# Substitutions in a minibinder against a DUF4406 domain-containing protein

The target, a DUF4406 domain-containing protein from Pseudomonadota: MIHLYISGPMTGLPDFNRPAFHQAAAELRAAGYQVTNPAEKDTPTEAPWIEHMRADVKAMMDCDGVALLDGWSASRGANIEVHLAHGLGLPVHGVFVWRCGLVHLPTQPIMEG

The starting design, a 90-residue minibinder: SRLEKLERRLAEIERRIVPKLKALAASEGVEVEITREQLELAARGKLSMKELAKQVFKKEASDEVGDMLDFIVQQFARVFRDDEEEKRRQ

The predicted pose of the binder on its target:
Amino acid sequence: MIHLYISGPMTGLPDFNRPAFHQAAAELRAAGYQVTNPAEKDTPTEAPWIEHMRADVKAMMDCDGVALLDGWSASRGANIEVHLAHGLGLPVHGVFVWRCGLVHLPTQPIMEG
Amino acid sequence: SRLEKLERRLAEIERRIVPKLKALAASEGVEVEITREQLELAARGKLSMKELAKQVFKKEASDEVGDMLDFIVQQFARVFRDDEEEKRRQ
Repeated sequence: MIHLYISGPMTGLPDFNRPAFHQAAAELRAAGYQVTNPAEKDTPTEAPWIEHMRADVKAMMDCDGVALLDGWSASRGANIEVHLAHGLGLPVHGVFVWRCGLVHLPTQPIMEG
Repeated sequence: SRLEKLERRLAEIERRIVPKLKALAASEGVEVEITREQLELAARGKLSMKELAKQVFKKEASDEVGDMLDFIVQQFARVFRDDEEEKRRQ
């Protein structure tokens, strides 16, 4: 089972964008993925940003790939996660791409012909 | 032949995935005009994703649409990497 980490903006959004994270987690789980959703972690909301970031990065390191929420490109935390994922060779794609079943890990080309 | 396989694989990516990009973009009112040449340049690193997006999207697209474009380019890049590996084994 492919294990995905959800990356996306939280700071500065209503309710830290938790509804978008939870919706993506539900959709990806329904599509057959195991999901680490950082909006579900036990780190106290009032904890410093760096404490959240450390917990999130630790959780991401146990995953097989990264699923991006809309708006990720403007998020400091998501950009750090994407940069690290690229350096570690973890596949990074938007949630829609993962949901469509277009990604195969570890893969040879899967296009017919 | 190797070249026929390469062309078939690139054509299959276009046939299967580009319409999905267009449909997703259209749901946001974004028209997409994209050519094989643009995809090949981006996949070979000769056109940045930012420049590609400016060329193919007729107005600013969401991250979700942009991520789909990036996925298509990554698939082209994979085909080129596989072809280079095949050439080295021959």

The site on the target has a polar part, D70 through S73, and a largely hydrophobic part formed by H93, G94, F96, V97, L102 and V103. The binder meets it with D63, E64, D67, M68 and F71 on helix 4 and L24 on helix 1.

None of these binders has been made or tested; all structures and binding effects are predictions. Each design is compared with the parent, the best design so far.

## L to A at position 24

Problem: What happens when this helix 1 leucine shrinks to alanine?

Solution: Predicted binding is weaker. Binder L24 rests against target F96, whereas the alanine design has no reliable pose. A methyl group is probably too short to reach the aromatic ring. The starting design remains the parent.

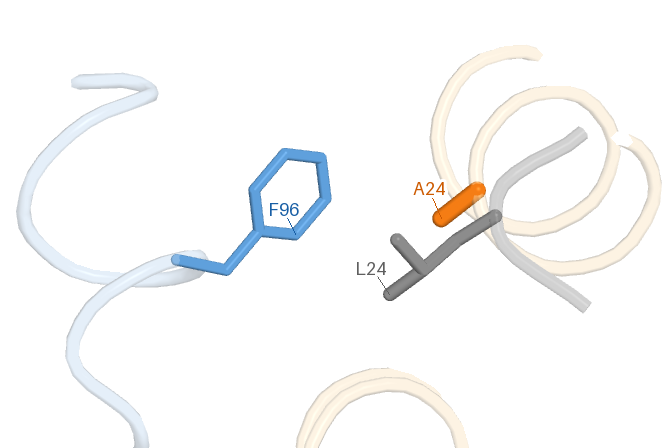
L to A at position 24 beside target F96, with the old side chain gray, the new one orange and the target blue. In every panel, a dashed line is a polar contact in that particular model; the text counts only contacts that most of the models share.

## E to F at position 12 and D to W at position 82

Problem: How does the binder fare with two acids replaced by aromatics?

Solution: Computed binding goes down sharply, and neither substitution is kept. Binder E12 (helix 1) and D82 (helix 4) have no stable target contact in the parent, yet the new design cannot be placed with confidence. Lost contacts do not explain this, and the pair does not separate the two effects.

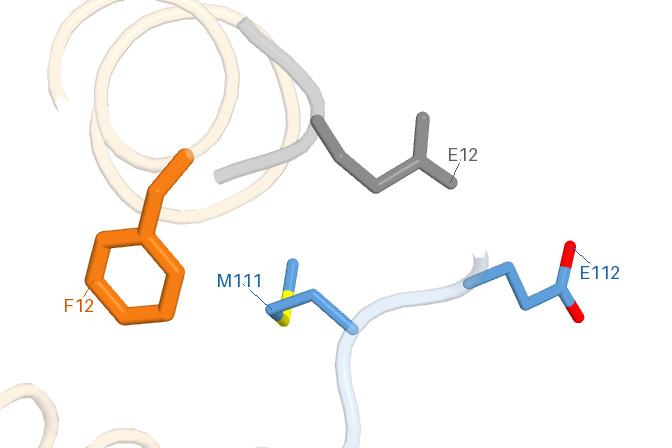
E to F at position 12, overlaid on the parent's pose, with target M111 and E112.

## E to L at position 12

Problem: What does leucine do here, with no other change?

Solution: It is predicted to impair binding greatly, so E12 stays. The bound position becomes uncertain, although the glutamate has no lasting contact to lose. Both designs with a hydrophobic residue here fall behind, perhaps because the charge supports the binder's own structure.

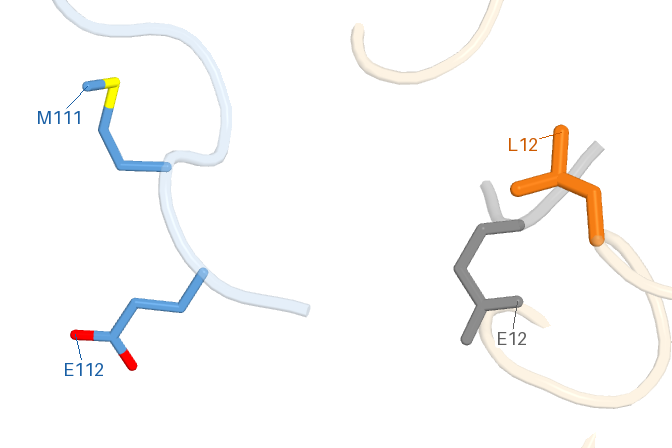
E to L at position 12, with target M111 and E112.

## E to K at position 28

Problem: What follows from reversing this charge on helix 1?

Solution: Predicted affinity increases greatly, and this design becomes the parent. Neither glutamate nor lysine touches the target steadily. The gains appear elsewhere: binder K20 now lies against target L102, and binder E64 against target D70. The effect seems indirect, possibly a change in charge balance that helps the helices settle onto the site.

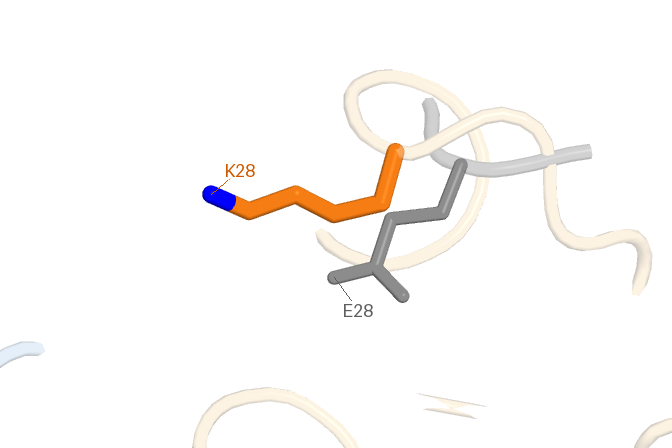
E to K at position 28, with no target residue near enough to draw.

## I to V at position 17 and K to L at position 20

Problem: How does helix 1 respond to a shorter branched residue and the loss of a charge?

Solution: The design comes out far behind in the prediction and is dropped. In the parent, binder I17 and K20 both touch target L102; afterward, no dependable pose emerges. Valine has less reach than isoleucine, and leucine lacks lysine's long flexible stem, so either could disturb the fit.

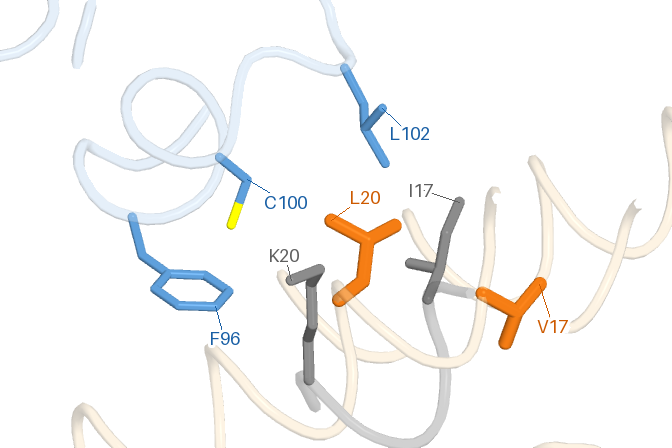
I to V at position 17 and K to L at position 20, with target F96, C100 and L102.

## F to L at position 71 and Q to M at position 74

Problem: What is the effect of exchanging a ring and an amide on helix 4 for nonaromatic hydrophobic groups?

Solution: Predicted binding is much weaker, and the parent stands. Binder F71 nestles against target H93, V97 and L102, while binder Q74 only grazes H93. The new design has no clear placement. Losing the ring is the likelier cause, though this pair cannot establish that.

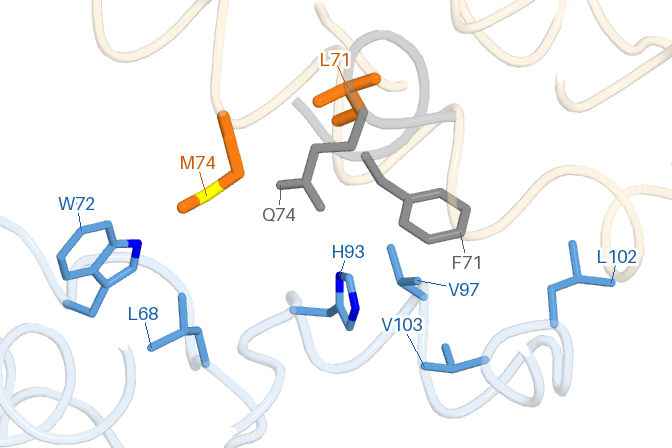
F to L at position 71 and Q to M at position 74, with target residues including H93, V97, L102 and V103.

## K to L at position 20

Problem: How does this substitution fare on its own?

Solution: Predicted affinity decreases steeply, so it is not carried forward. Binder K20 leans on target L102, and with leucine the pose is unresolved. With isoleucine at binder position 17, greater hydrophobicity is apparently not enough; shape or charge may also matter.

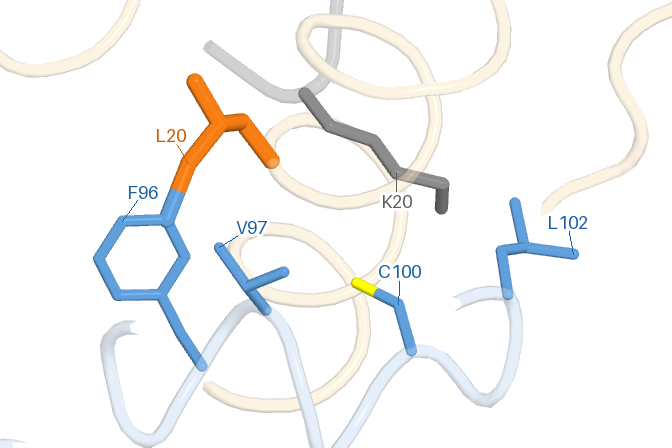
K to L at position 20, with target F96, V97, C100 and L102.

## M to S at position 68

Problem: What happens when this helix 4 methionine becomes small and polar?

Solution: Computed binding goes far down, and methionine stays. Binder M68 spans target F96 and L102, but the serine design finds no convincing pose. Serine probably leaves a gap and puts a hydroxyl against a nonpolar surface.

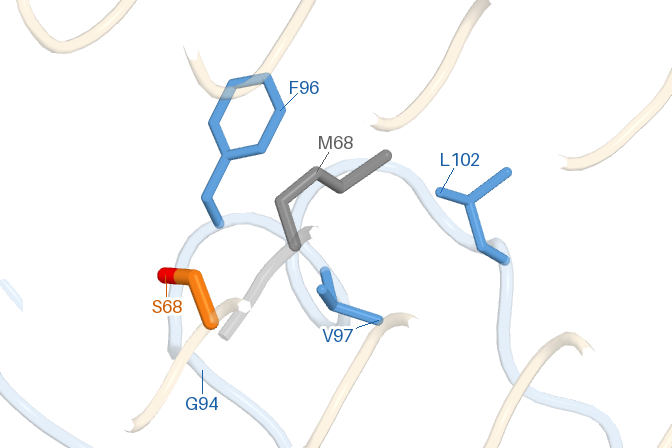
M to S at position 68, overlaid on the parent's pose, with target G94, F96, V97 and L102.

## F to L at position 71

Problem: What does leucine do here when binder Q74 is left alone?

Solution: It is predicted to impair binding severely and is discarded. The packing of binder F71 against target H93, V97 and L102 gives way to an uncertain placement. This substitution alone could therefore account for the earlier paired result. Leucine is hydrophobic, but likely lacks the ring's reach and flat face.

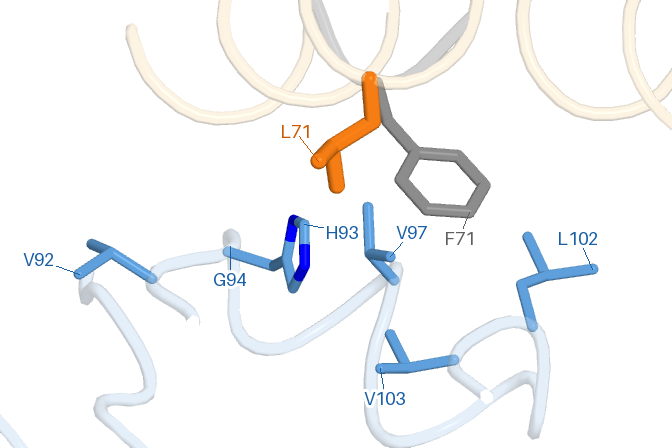
F to L at position 71, overlaid on the parent's pose, with target residues including H93, V97, L102 and V103.

## D to P at position 63 and D to I at position 67

Problem: How does the design fare with two helix 4 aspartates made nonpolar?

Solution: Predicted binding is far weaker, and both aspartates remain. Binder D63 hydrogen-bonds to target S73 and to the backbone of target G71, W72 and S73, while its own backbone bonds to target D70. Binder D67 hydrogen-bonds to target W72 and touches target G94. Neither new side chain can form hydrogen bonds, which plausibly explains the lack of a reliable pose, though their separate shares are unknown.

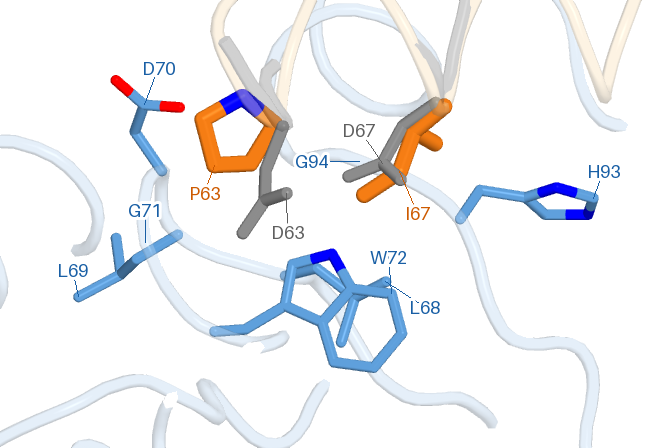
D to P at position 63 and D to I at position 67, overlaid on the parent's pose, with target residues including D70, G71, W72 and G94.

## E to N at position 64

Problem: What comes of replacing this helix 4 acid with a shorter, neutral amide?

Solution: Predicted affinity decreases greatly, leaving the parent unchanged. Binder E64 presses against target D70 and hydrogen-bonds to it through the binder backbone, despite their like charges. Asparagine removes that repulsion, yet the design cannot be placed reliably. Glutamate's length or its preference for helices may outweigh the charge penalty.

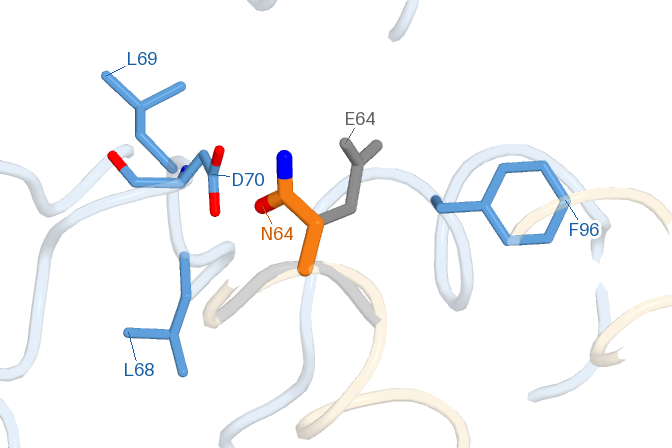
E to N at position 64, overlaid on the parent's pose, with target L68, L69, D70 and F96.

## F to Q at position 71

Problem: How does a polar amide compare with the ring?

Solution: Glutamine comes out far behind in the prediction and is not kept. No trustworthy pose replaces the one in which binder F71 meets target H93, V97 and L102. Together with the leucine result, this suggests that the patch needs both bulk and nonpolar character.

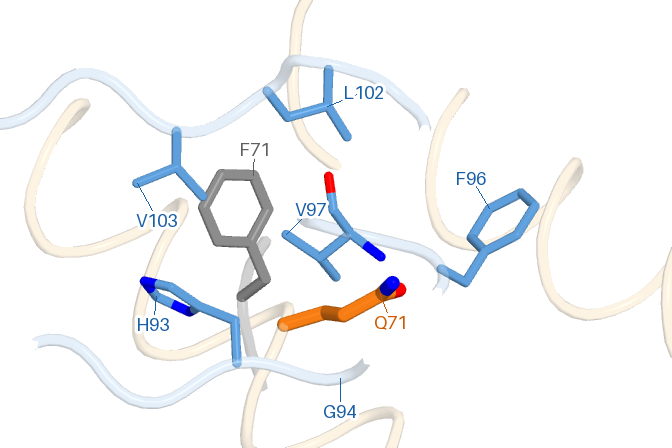
F to Q at position 71, overlaid on the parent's pose, with target residues including H93, V97, L102 and V103.

## D to N at position 67

Problem: What happens when this residue keeps its size but loses its charge?

Solution: Computed binding goes down steeply, so aspartate stays. Binder D67 bonds to target W72 and lies against target G94; with asparagine, the arrangement is uncertain. A carboxylate generally accepts hydrogen bonds more strongly than an amide, which may matter here.

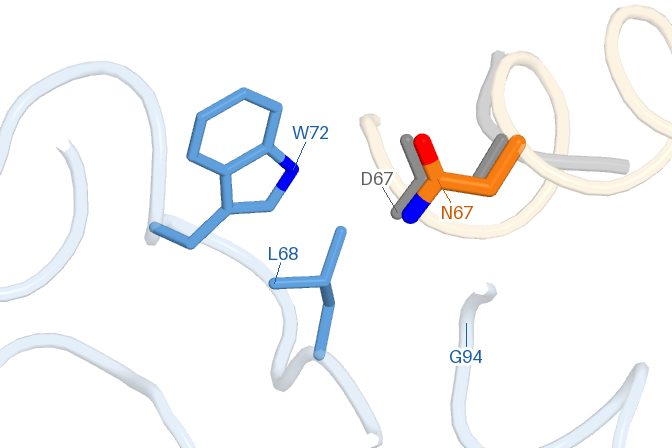
D to N at position 67, with target L68, W72 and G94.

## D to R at position 63 and F to Y at position 71

Problem: What results from a charge reversal combined with an added ring hydroxyl?

Solution: The pair is predicted to impair binding greatly and is dropped. With no settled pose, neither the hydrogen bonds of binder D63 nor the packing of binder F71 has a clear counterpart. Arginine might attract target D70, but it cannot accept hydrogen bonds from backbone NH groups as aspartate can. Tyrosine might crowd the hydrophobic patch, so either could be responsible.

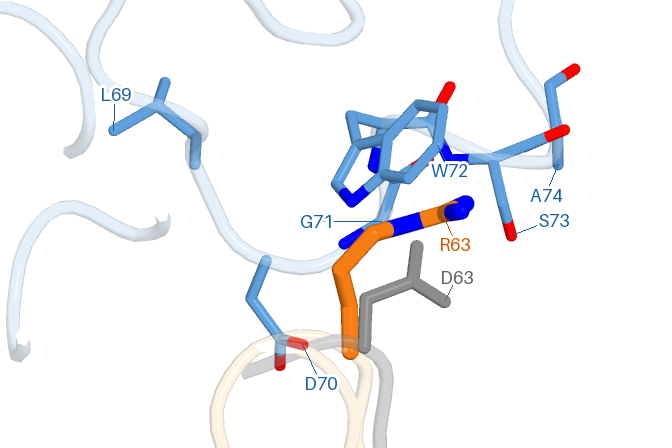
D to R at position 63, overlaid on the parent's pose, with target residues including D70, G71, W72 and S73.

## L to I at position 24

Problem: How does leucine's isomer perform at this position?

Solution: Predicted binding is much weaker, and leucine is retained. Binder L24 contacts target F96, while the isoleucine design has no dependable placement. Since alanine also falls behind, the contact seems to need leucine's shape as well as its bulk.

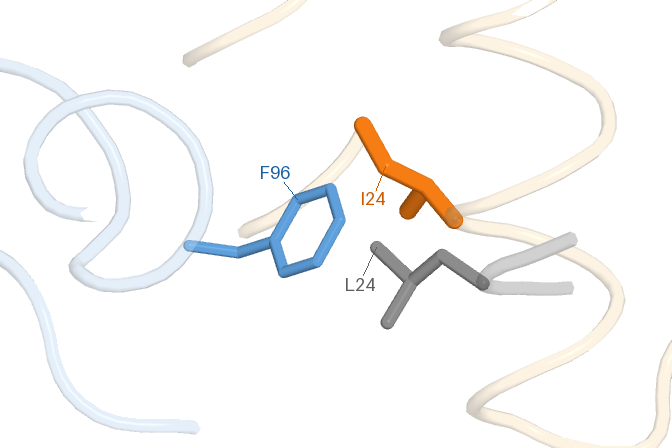
L to I at position 24, overlaid on the parent's pose, with target F96.

## F to L at position 80

Problem: What does removing a ring farther along helix 4 do?

Solution: Computed binding goes up, and the new parent carries K28 and L80. Neither phenylalanine nor leucine here makes a lasting target contact, so contacts do not explain the gain. Altered packing within the binder is one possibility.

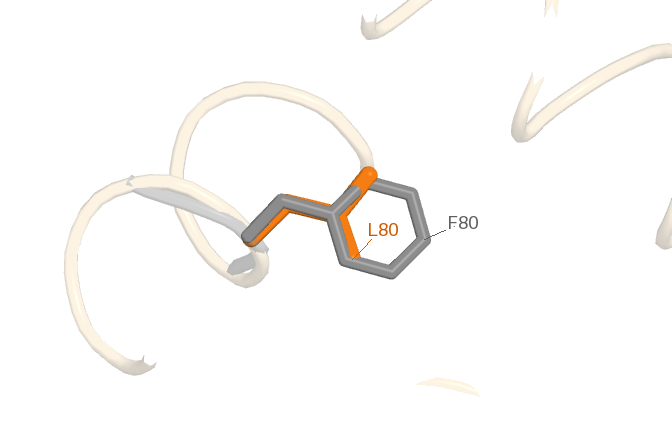
F to L at position 80, with no target residue near enough to draw.

## K to L at position 20 and E to D at position 64

Problem: How does the new parent respond to leucine on helix 1 and a shorter acid on helix 4?

Solution: Predicted affinity decreases sharply, and neither is kept. In the parent, binder K20 touches target L102 and binder E64 meets target D70; the new design's pose is unresolved. Aspartate, like asparagine, may be too short, but leucine at position 20 has already caused a large predicted loss by itself.

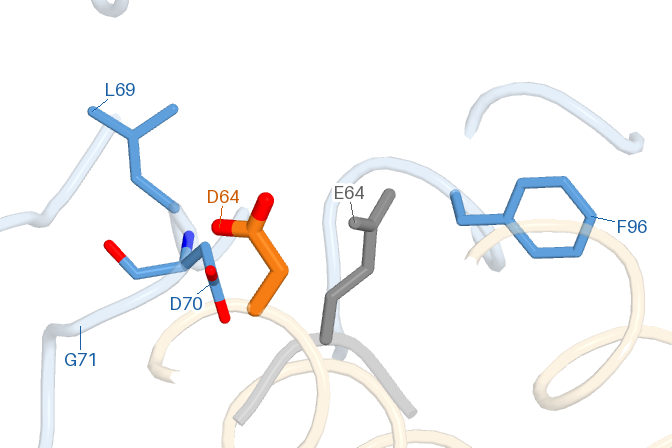
E to D at position 64, overlaid on the parent's pose, with target L69, D70, G71 and F96.

## I to M at position 17 and K to L at position 20

Problem: What happens when the same leucine comes with methionine one helical turn away?

Solution: The design comes out ahead in the prediction, and both substitutions are kept. Binder I17 and K20 share target L102 in the parent; now L20 lies against it and M17 has no steady target contact. Flexible methionine may make room for leucine where isoleucine and valine do not. However, neither substitution is tried alone in this parent, so neither earns sole credit, and binder L80 may contribute.

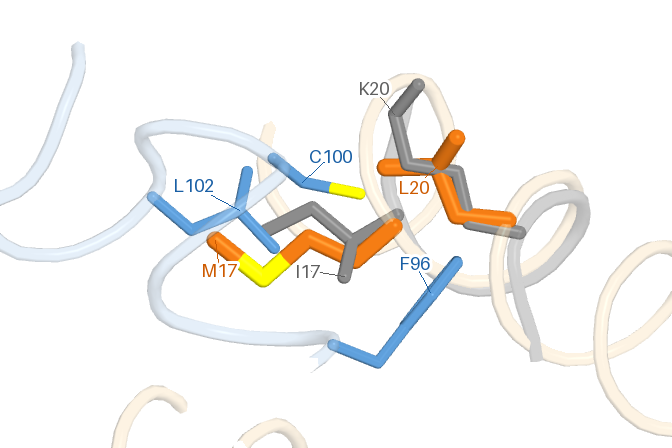
I to M at position 17 and K to L at position 20, with target F96, C100 and L102.

## The final design and what the target wants

The best design overall: SRLEKLERRLAEIERRMVPLLKALAASKGVEVEITREQLELAARGKLSMKELAKQVFKKEASDEVGDMLDFIVQQFARVLRDDEEEKRRQ

It carries M17, L20, K28 and L80, and its predicted binding is far stronger than that of the starting design. The interface is modelled with confidence and includes a hydrogen bond from binder S62 to target D70.

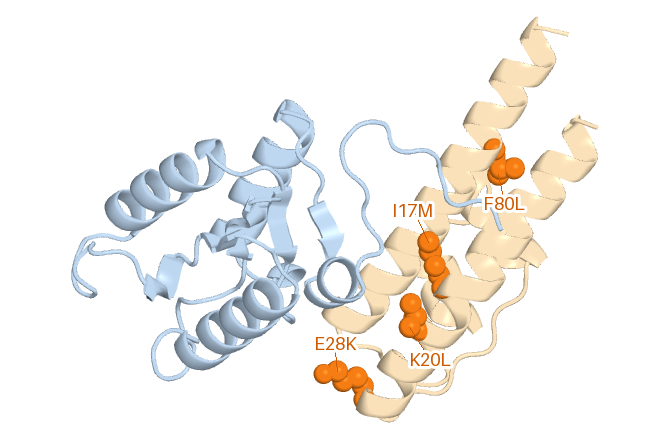
The final complex, with the target pale blue, the binder pale orange and side chains that differ from the start as orange spheres.

For the target's polar stretch, the predictions favor binder aspartates at positions 63 and 67 to make hydrogen bonds, and glutamate at 64 despite the nearby target D70. For the hydrophobic patch, they favor binder L24 against target F96, binder M68 across target F96 and L102, and binder F71 against target H93, V97, L102 and V103. Binder position 20 also meets target L102, with leucine favored only in the design that also has M17 and L80. Away from the interface, binder K28 and L80 are preferred.

The predictions argue against shrinking or reshaping the binder's hydrophobic residues at 24, 68 and 71, neutralizing its interface acids, or making position 12 hydrophobic. At this site, even a chemically conservative substitution can carry a large predicted cost.